# Designing an antibody Fv against an archaeal PadR protein

The target is an archaeal protein containing a PadR transcription regulator N-terminal domain.

Target sequence: MTRAVNERMVKSFLDLFVLSLLDNGGKHGYEIMRELKVQTGAHIGAGTLYPLLYELEERRLVAGEWMSPTRRSRRVYRITDQGERYRDQSFQGIDRLLKTSTSNSNH

Starting Fv, with VH and VL each numbered sequentially: VH: QVQLQQSGPRLVRPSQTLSLTCAISGDSIDDDFVAYSWIRQSPSRGLEWLGRTYSEIDQLNEYAVSVKSRITVNPDTSRNQFTLQLNSVTPEDTALYYCARGDQDLPPGVLDYWGQGTLVTVSS VL: QSALTQPASVSGSPGQSITISCTGTSSDVGAVVFSTWYQQHPDKAPKVLLYYNSNPWSGVSSRFSGSKSGNTASLTISGLQAEDQADYHCSSGAGEGNHVFGGGTKLTVL

This is the structural model for those sequences.
């Protein structure tokens, strides 16, 4: 898979990648950007990531919490039960679409 | 107390490169929870964010679309400072330039400490 | 030209309350998601007042409050004082790597 295709896939499913990164506990936004870059090679800037985090929080798929008012009020995000269900259902849907495409190509 | 001290030329000729430096005291450019930005202000454009650098991971640098082809922001961890380079300047780049520290967990990057400002004039 | 629209000026008398609006000009490049408000006195750099739509920055008076409704953020200053006379800027994120600022609002305290 080329680097360009990898970046397109990461951006297309960014909500699912972010929800997956939160499996191991809460992270603040800089950590999420850093881990996306390290794990996928994709550069997802703050101007893309933070609006998504807001949207995920509005949909109750993540929960944000202010951790330290004495250190500029850091906000830590964690996945909710609803977020886990959304992610798992979405991956099931993607898997089904890929199988349909493969089956069709055999004819 | 965190202080940002700016330096650099105040007059730059068209087509040249504008270069400014921001020295940080009372904090470290290596801090994982901050990024350092350049902002400019003019009567016609108001405040305009130009770009920022993350000292630990340079490939996370971000630039405003309006200047992306001409701008570089570089950290210098050994001197606890960062720089702005803006290439191919025109008179429309005349502005009051600020450096600022941003909290990276607070979009769009809350800019909590600012330098004193450097008025840069681009003219013949 | 600004992706965020603010009134150019507002005025009020000491003790009154005023509200400054900040409205995105587009749902994709001018969206107001997380607004930040800055106060700027003449010949000074901006200072943070509010972040994340409504949270006060450390040391900021409770006279400053904020809200967001749809694509509009609002800054309210209650109990106006002479030292509140300044420029006020809103900002928000817009697309990859961009900050956007409003055009600024000059507050005059009469």
């Amino acid at each position: 898979m080329t680097r360009a295709v990898n970046e397109r896939m990461v951006k297309s499913f960014l909500d699912l990648f972010v929800l997956s990164l939160l499996d191991n506990g809460g992270k603040h936004g800089y950590e999420i950007m850093r881990e996306l870059k390290v794990q996928t090679g994709a550069h997802i800037g703050a101007g893309t990531l933070y609006p998504l985090l807001y949207e995920l929080e509005e949909r109750r798929l993540v929960a944000g919490e202010w951790m330290s008012p004495t250190r500029r009020s850091r906000r830590v995000y964690r996945i909710t039960d609803q977020g886990e269900r959304y992610r798992d259902q979405s991956f099931q849907g993607i898997d089904r679409l890929l199988k349909t495409s493969t089956s069709n190509s055999n004819h | 107390q965190v202080q940002l001290q700016q330096s650099g030329p105040r007059l730059v000729r068209p087509s040249q490169t504008l270069s400014l430096t921001c020295a940080i005291s009372g904090d470290s450019i290596d801090d994982d929870f901050v990024a350092y930005s350049w902002i400019r202000q003019s009567p016609s454009r108001g405040l305009e964010w130009l770009g920022r650098t993350y000292s630990e991971i340079d490939q996370l640098n971000e630039y405003a679309v309006s200047v992306k082809s001409r701008i570089t922001v570089n950290p210098d961890t050994s001197r606890n400072q960062f720089t702005l380079q803006l290439n191919s300047v025109t008179p429309e780049d005349t502005a009051l330039y600020y450096c600022a520290r941003g909290d990276q967990d607070l979009p769009p990057g809350v800019l909590d400490y600012w330098g004193q400002g450097t008025l840069v004039t681009v003219s013949s | 030209q600004s992706a965020l629209t603010q009134p150019a000026s507002v005025s009020g008398s000491p003790g009154q309350s005023i509200t400054i609006s900040c409205t995105g000009t587009s749902s994709d490049v001018g969206a107001v998601v997380f607004s930040t408000w800055y106060q700027q006195h003449p010949d000074k750099a901006p200072k943070v007042l509010l972040y994340y739509n409504s949270n006060p920055w450390s040391g900021v008076s409770s006279r400053f409050s904020g809200s967001k409704s749809g694509n509009t953020a609002s800054l309210t200053i209650s109990g106006l004082q002479a030292e509140d006379q300044a420029d006020y800027h809103c900002s928000s994120g817009a697309g990859e790597g961009n900050h956007v600022f409003g055009g600024g609002t000059k507050l005059t305290v009469l």

Every structure and effect described here is a computed prediction, not a measurement.

## The VH loops

Starting from a design with no reliable pose, and so no assignable contacts, what do VH Glu56Leu and Leu106Ile do to binding?

They are predicted to improve it, and both are kept. VH Leu56 rests against target Tyr30 and forms a backbone hydrogen bond with it, while VH Ile106 grazes target Ser73. Leucine may suit the aromatic ring better than charged glutamate does, but neither substitution is tested alone.

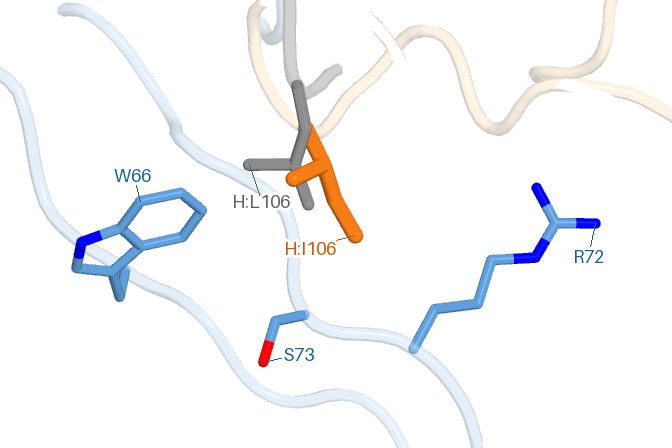
VH Leu106Ile near target Trp66, Arg72 and Ser73, with the old side chain gray, the new one orange and target residues blue. In every panel, a dashed line is a polar contact in that particular model; the text follows the consensus of the predictions, so the two can differ.

VH Phe33 lies against target His28 and Tyr30, VH Pro107 meets target Tyr50, and VL Asn98 has no lasting contact. Is binding up, down or flat after VH Phe33Gly, VH Pro107Asn and VL Asn98Gln?

Sharply down in the prediction, so the variant is dropped. It has no reliable pose to show which substitution is responsible.

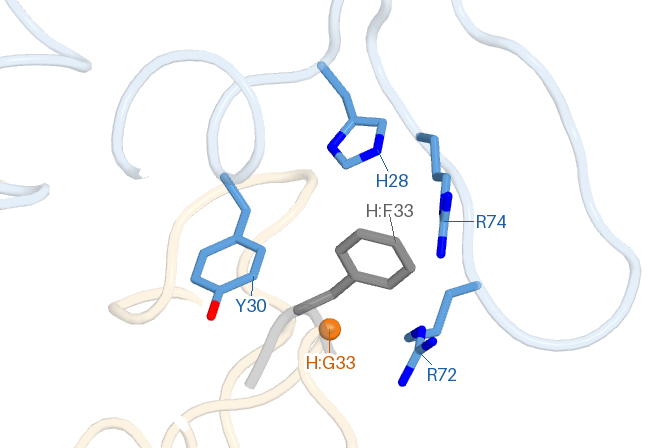
VH Phe33Gly with target His28, Tyr30, Arg72 and Arg74.

VH Asp58 makes a backbone hydrogen bond to target Lys37, VH Leu60 covers target His43, Ile44 and Gly45, and VH Pro107 meets target Tyr50. Should VH Asp58Glu, Leu60Ile and Pro107Gly go into affinity maturation?

They are optional: predicted binding seems unaffected, and they are left out. VH Glu58 forms a salt bridge with target Lys37, but VH Ile60 retains only target His43 and VH Gly107 scarcely reaches target Tyr50. Gains and losses may cancel.

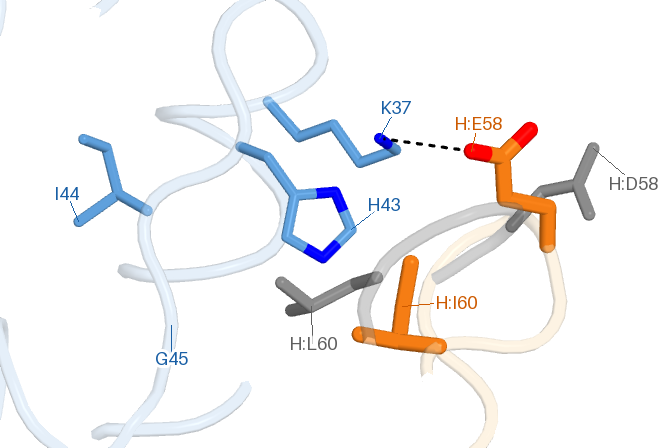
VH Leu60Ile and Asp58Glu with target Lys37, His43, Ile44 and Gly45.

What about VH Phe33Gly alone, which removes the ring lying against target His28 and Tyr30?

It greatly improves predicted binding and joins the best design so far. VH Gly33 makes a backbone hydrogen bond to target Arg72, VH Asp32 gains a salt bridge with target Arg34, and VH Pro107 reaches target Trp66 and Arg75. Less bulk and a freer backbone probably let the loops settle closer.

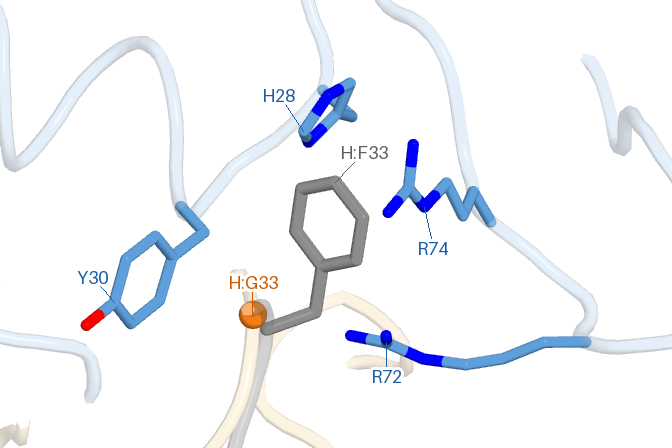
VH Phe33Gly beside target His28, Tyr30, Arg72 and Arg74.

## Around target Tyr50 and Pro51

VH Val34 brushes target Tyr30 and Arg72, while VL Glu96 has no stable partner. VH Gln104 contacts target Tyr30 and makes a backbone hydrogen bond to target Tyr50. Does binding rise, fall or hold after VH Val34Ile, VH Gln104Phe and VL Glu96Ser?

It is predicted to rise, and all three carry forward. VH Ile34 gains a backbone hydrogen bond to target Tyr30, VH Phe104 sits on target Ala46 while keeping its backbone bond, and VL Ser96 skims target Gly47. These gains may outweigh a lost hydrogen bond between VL Tyr51 and target Ser73, though the credit cannot be divided.

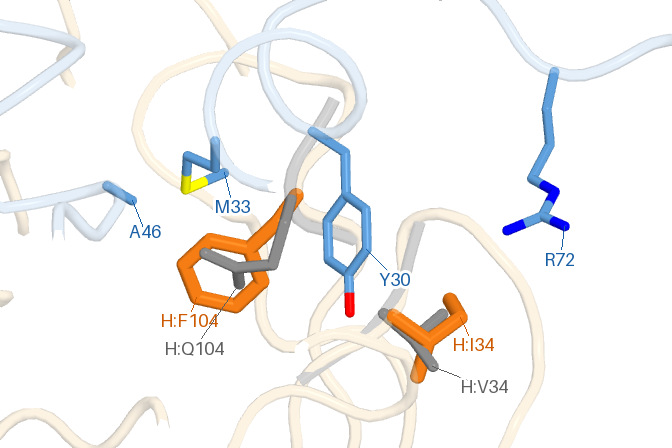
VH Gln104Phe and Val34Ile with target Tyr30, Met33, Ala46 and Arg72.

VL Ala94 just reaches target Pro51. Is VL Ala94Pro worth adopting?

It is optional, with modelled binding about the same, and is not kept. The proline fits against target Tyr50 and Pro51, perhaps offset by the loss of hydrogen bonds from VH Ile34 to target Tyr30 and from VH Asp105 to target His28.

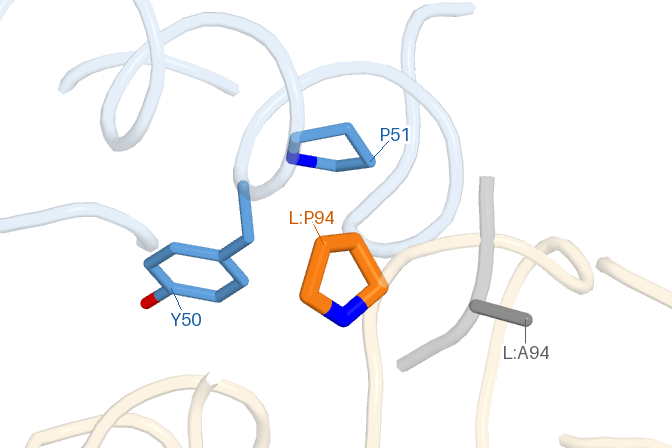
VL Ala94Pro with target Tyr50 and Pro51.

VL Val33 leans on target Tyr54, and VL Gly95 grazes target Pro51. How do VL Val33Tyr and Gly95Ser affect binding?

They have essentially no predicted effect, so the best design so far stands. VL Tyr33 spans target Pro51 and Tyr54, while VL Ser95 remains marginal. The extra packing apparently adds little.

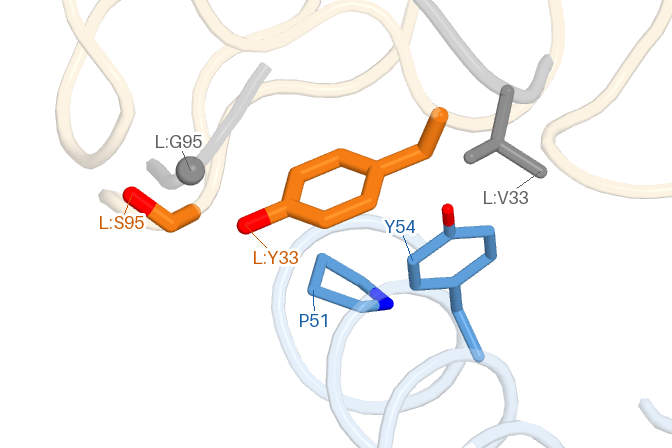
VL Val33Tyr and Gly95Ser with target Pro51 and Tyr54.

## CDR-H2 and CDR-H3

VH Gln59 lightly touches target His43. Up, down or flat after VH Gln59Trp?

Predicted binding goes down, and glutamine stays. The tryptophan finds no consistent partner, while VH Asp32 loses its salt bridge and VH Ile34 its backbone bond. The bulky ring may shift the pose, with new contacts to target Tyr30 and Met33 failing to compensate.

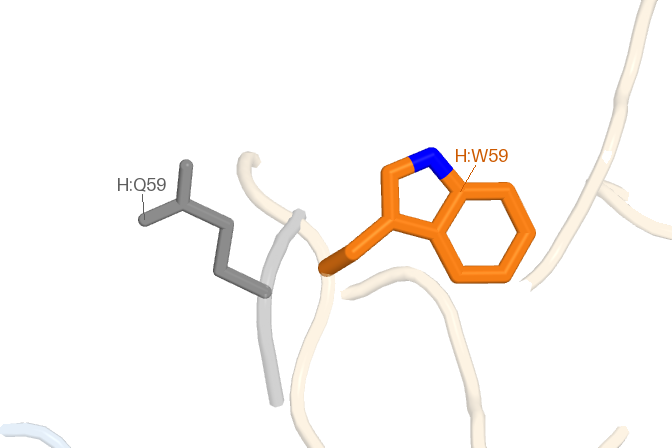
VH Gln59Trp, with the old binder laid onto the new pose and no target residue close enough to draw.

VH Phe104 sits on target Ala46 and makes a backbone hydrogen bond to target Tyr50. Should VH Phe104Met go forward?

Either residue serves in the prediction, and phenylalanine stays. Methionine lies against target Tyr30 instead. Glutamine, phenylalanine and methionine all keep the backbone bond, which may explain the tolerance here.

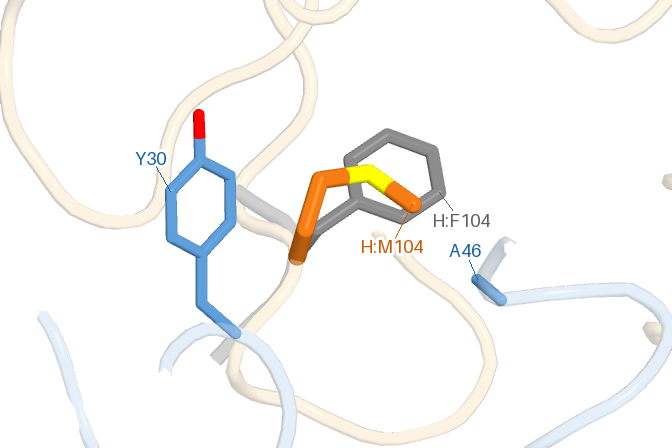
VH Phe104Met with target Tyr30 and Ala46.

VH Ile57 nestles among target Tyr30, Met33, Arg34 and Lys37, VL Val33 meets target Tyr54, and VL Asn98 lacks a regular partner. What happens with VH Ile57Tyr, VL Val33Leu and VL Asn98Gln?

Predicted binding is badly impaired, and the variant is discarded. No dependable pose remains. Tyrosine may be too large for the isoleucine's niche, although the VL substitutions could also contribute.

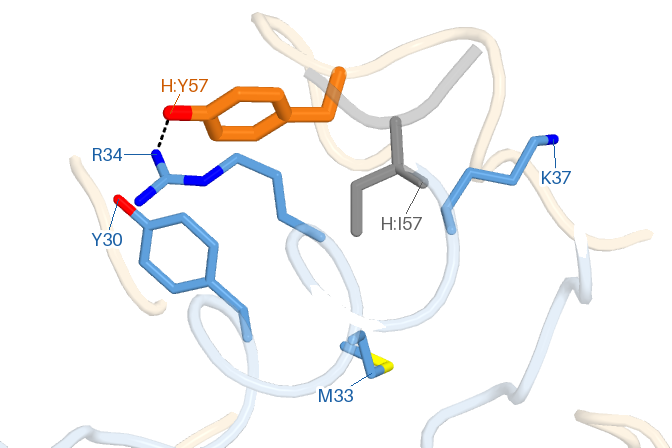
VH Ile57Tyr with target Tyr30, Met33, Arg34 and Lys37.

## Across the VL and VH contacts

VH Gly109 makes no lasting contact, VL Val33 leans on target Tyr54, and VL Asn55 brushes target Trp66. Which way does binding move after VH Gly109Glu, VL Val33Tyr and VL Asn55Lys?

Steeply down, as modelled, so none is kept. Neither new charge gains a partner, and VL Tyr33 meets target Pro51 instead of Tyr54. VL Tyr51 leaves target Trp66 and VH Ile34 loses its backbone bond, suggesting a disturbance across both chains.

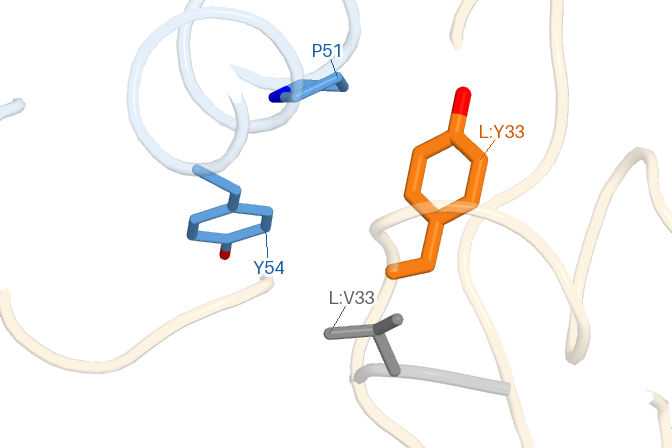
VL Val33Tyr with target Pro51 and Tyr54, the old binder laid onto the new pose.

Given the glancing contact between VL Ala94 and target Pro51, does VL Ala94Thr belong in affinity maturation?

It is optional, since computed binding seems unaffected, and alanine stays. Threonine also only skims target Pro51, probably too lightly to matter.

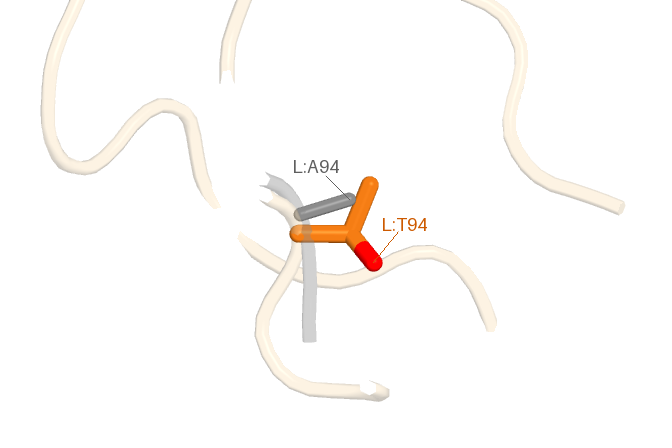
VL Ala94Thr, with no target residue close enough to draw.

VH Asp32 pairs with target Arg34. VH Tyr54 contacts target Tyr30, Met33 and Gly45 and hydrogen bonds to the backbone of target Ala46, while VL Val29 has no stable contact. What do VH Asp32Leu, VH Tyr54Ser and VL Val29Ile do?

They severely impair predicted binding and are dropped. VH Leu32 contacts target Tyr30 and Arg72, but neither VH Ser54 nor VL Ile29 holds a contact. Losing the charge pair and the aromatic ring probably costs more than new salt bridges to target Arg71 return.

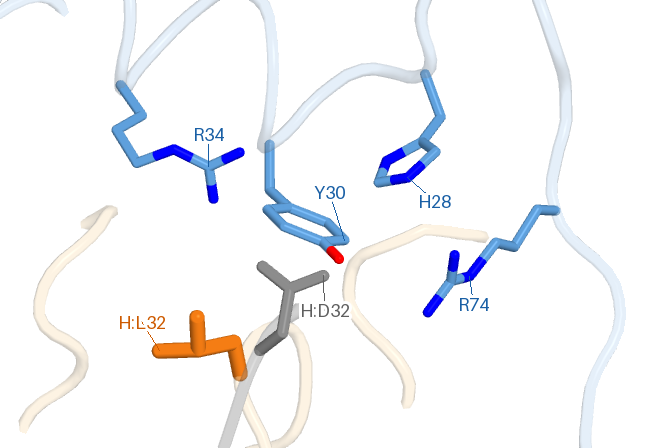
VH Asp32Leu with target His28, Tyr30, Arg34 and Arg74.

With VL Val33 on target Tyr54 and VL Ala94 grazing target Pro51, is binding up, down or flat after VL Val33Tyr plus Ala94Thr?

Far down in the prediction, and the pair is rejected. VL Tyr33 again meets target Pro51 instead of Tyr54, VL Thr94 brushes target Gly47, and some packing on target Trp66 and Arg75 disappears. Each substitution appears in an earlier neutral variant, so the harm seems to depend on the combination.

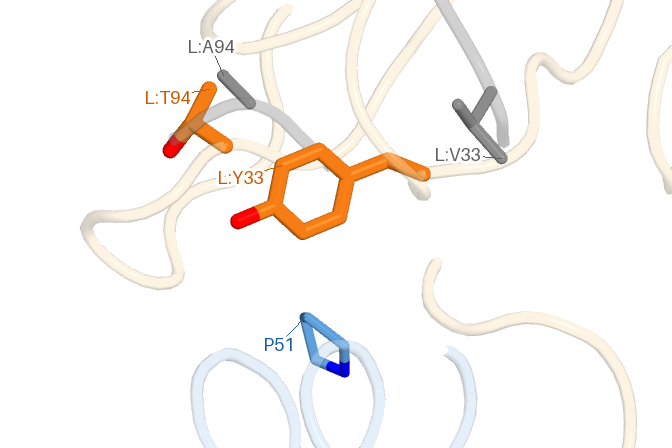
VL Val33Tyr and Ala94Thr with target Pro51, the old binder laid onto the new pose.

VH Ile34 makes a backbone hydrogen bond to target Tyr30, and VH Pro107 fits against target Tyr50, Trp66 and Arg75. Should VH Ile34Leu and Pro107Asn be taken up?

No, they seem to undermine predicted binding heavily. VH Leu34 keeps the bond and adds contact with target Arg72, but VH Asn107 retains only target Tyr50, and VH Ile106 and VL Tyr51 leave target Trp66. Polar asparagine probably replaces the proline ring poorly, though it is never tested alone.

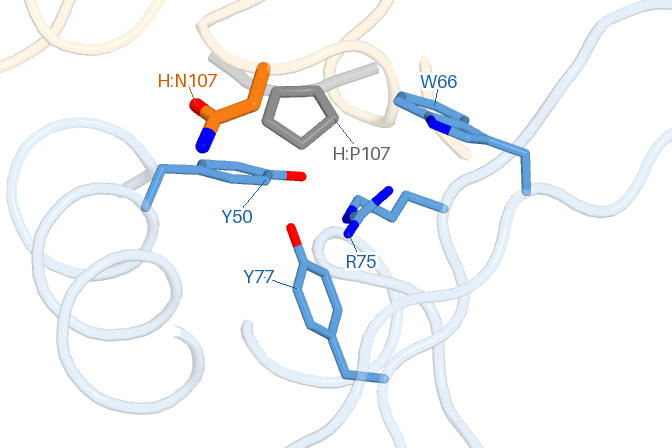
VH Pro107Asn with target Tyr50, Trp66, Arg75 and Tyr77.

## The whole interface

The best design overall carries VH Phe33Gly, Val34Ile, Glu56Leu, Gln104Phe and Leu106Ile, plus VL Glu96Ser. It is predicted to bind far better than the start, with moderate confidence in its interface.

Final sequence: VH: QVQLQQSGPRLVRPSQTLSLTCAISGDSIDDDGIAYSWIRQSPSRGLEWLGRTYSLIDQLNEYAVSVKSRITVNPDTSRNQFTLQLNSVTPEDTALYYCARGDFDIPPGVLDYWGQGTLVTVSS VL: QSALTQPASVSGSPGQSITISCTGTSSDVGAVVFSTWYQQHPDKAPKVLLYYNSNPWSGVSSRFSGSKSGNTASLTISGLQAEDQADYHCSSGAGSGNHVFGGGTKLTVL

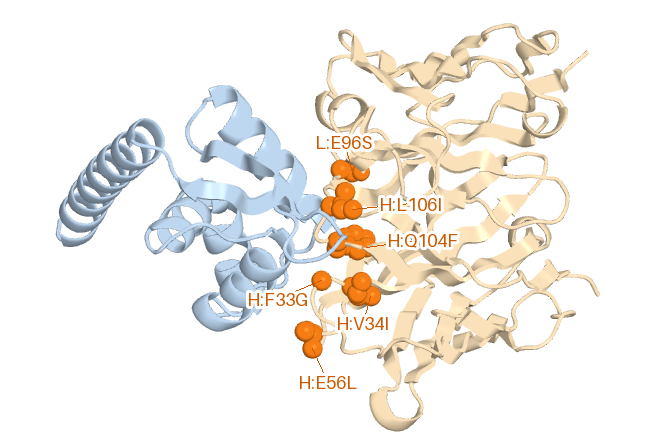
The final complex, with the target pale blue, the binder pale orange and side chains that differ from the start as orange spheres.

What does this target want from a binder?

The predictions favor aromatic and aliphatic packing around target Tyr30 and Met33, supplied by VH Tyr54 and Ile57. Acidic VH Asp32, Asp103 and Asp105 pair with target Arg34, Arg72 and Arg74, respectively. The clearest single preference is for glycine over phenylalanine at VH 33, whereas VH 104 accepts either phenylalanine or methionine.

They also favor keeping target Trp66 and Arg75 covered by nonpolar VH Ile106 and Pro107 and aromatic VL Tyr51 and Tyr52, with VL Val33 against target Tyr54. They disfavor tryptophan at VH 59. On evidence from combined substitutions only, they also caution against asparagine at VH 107, enlarging VH Ile57 or VL Val33, and giving up VH Asp32 and Tyr54.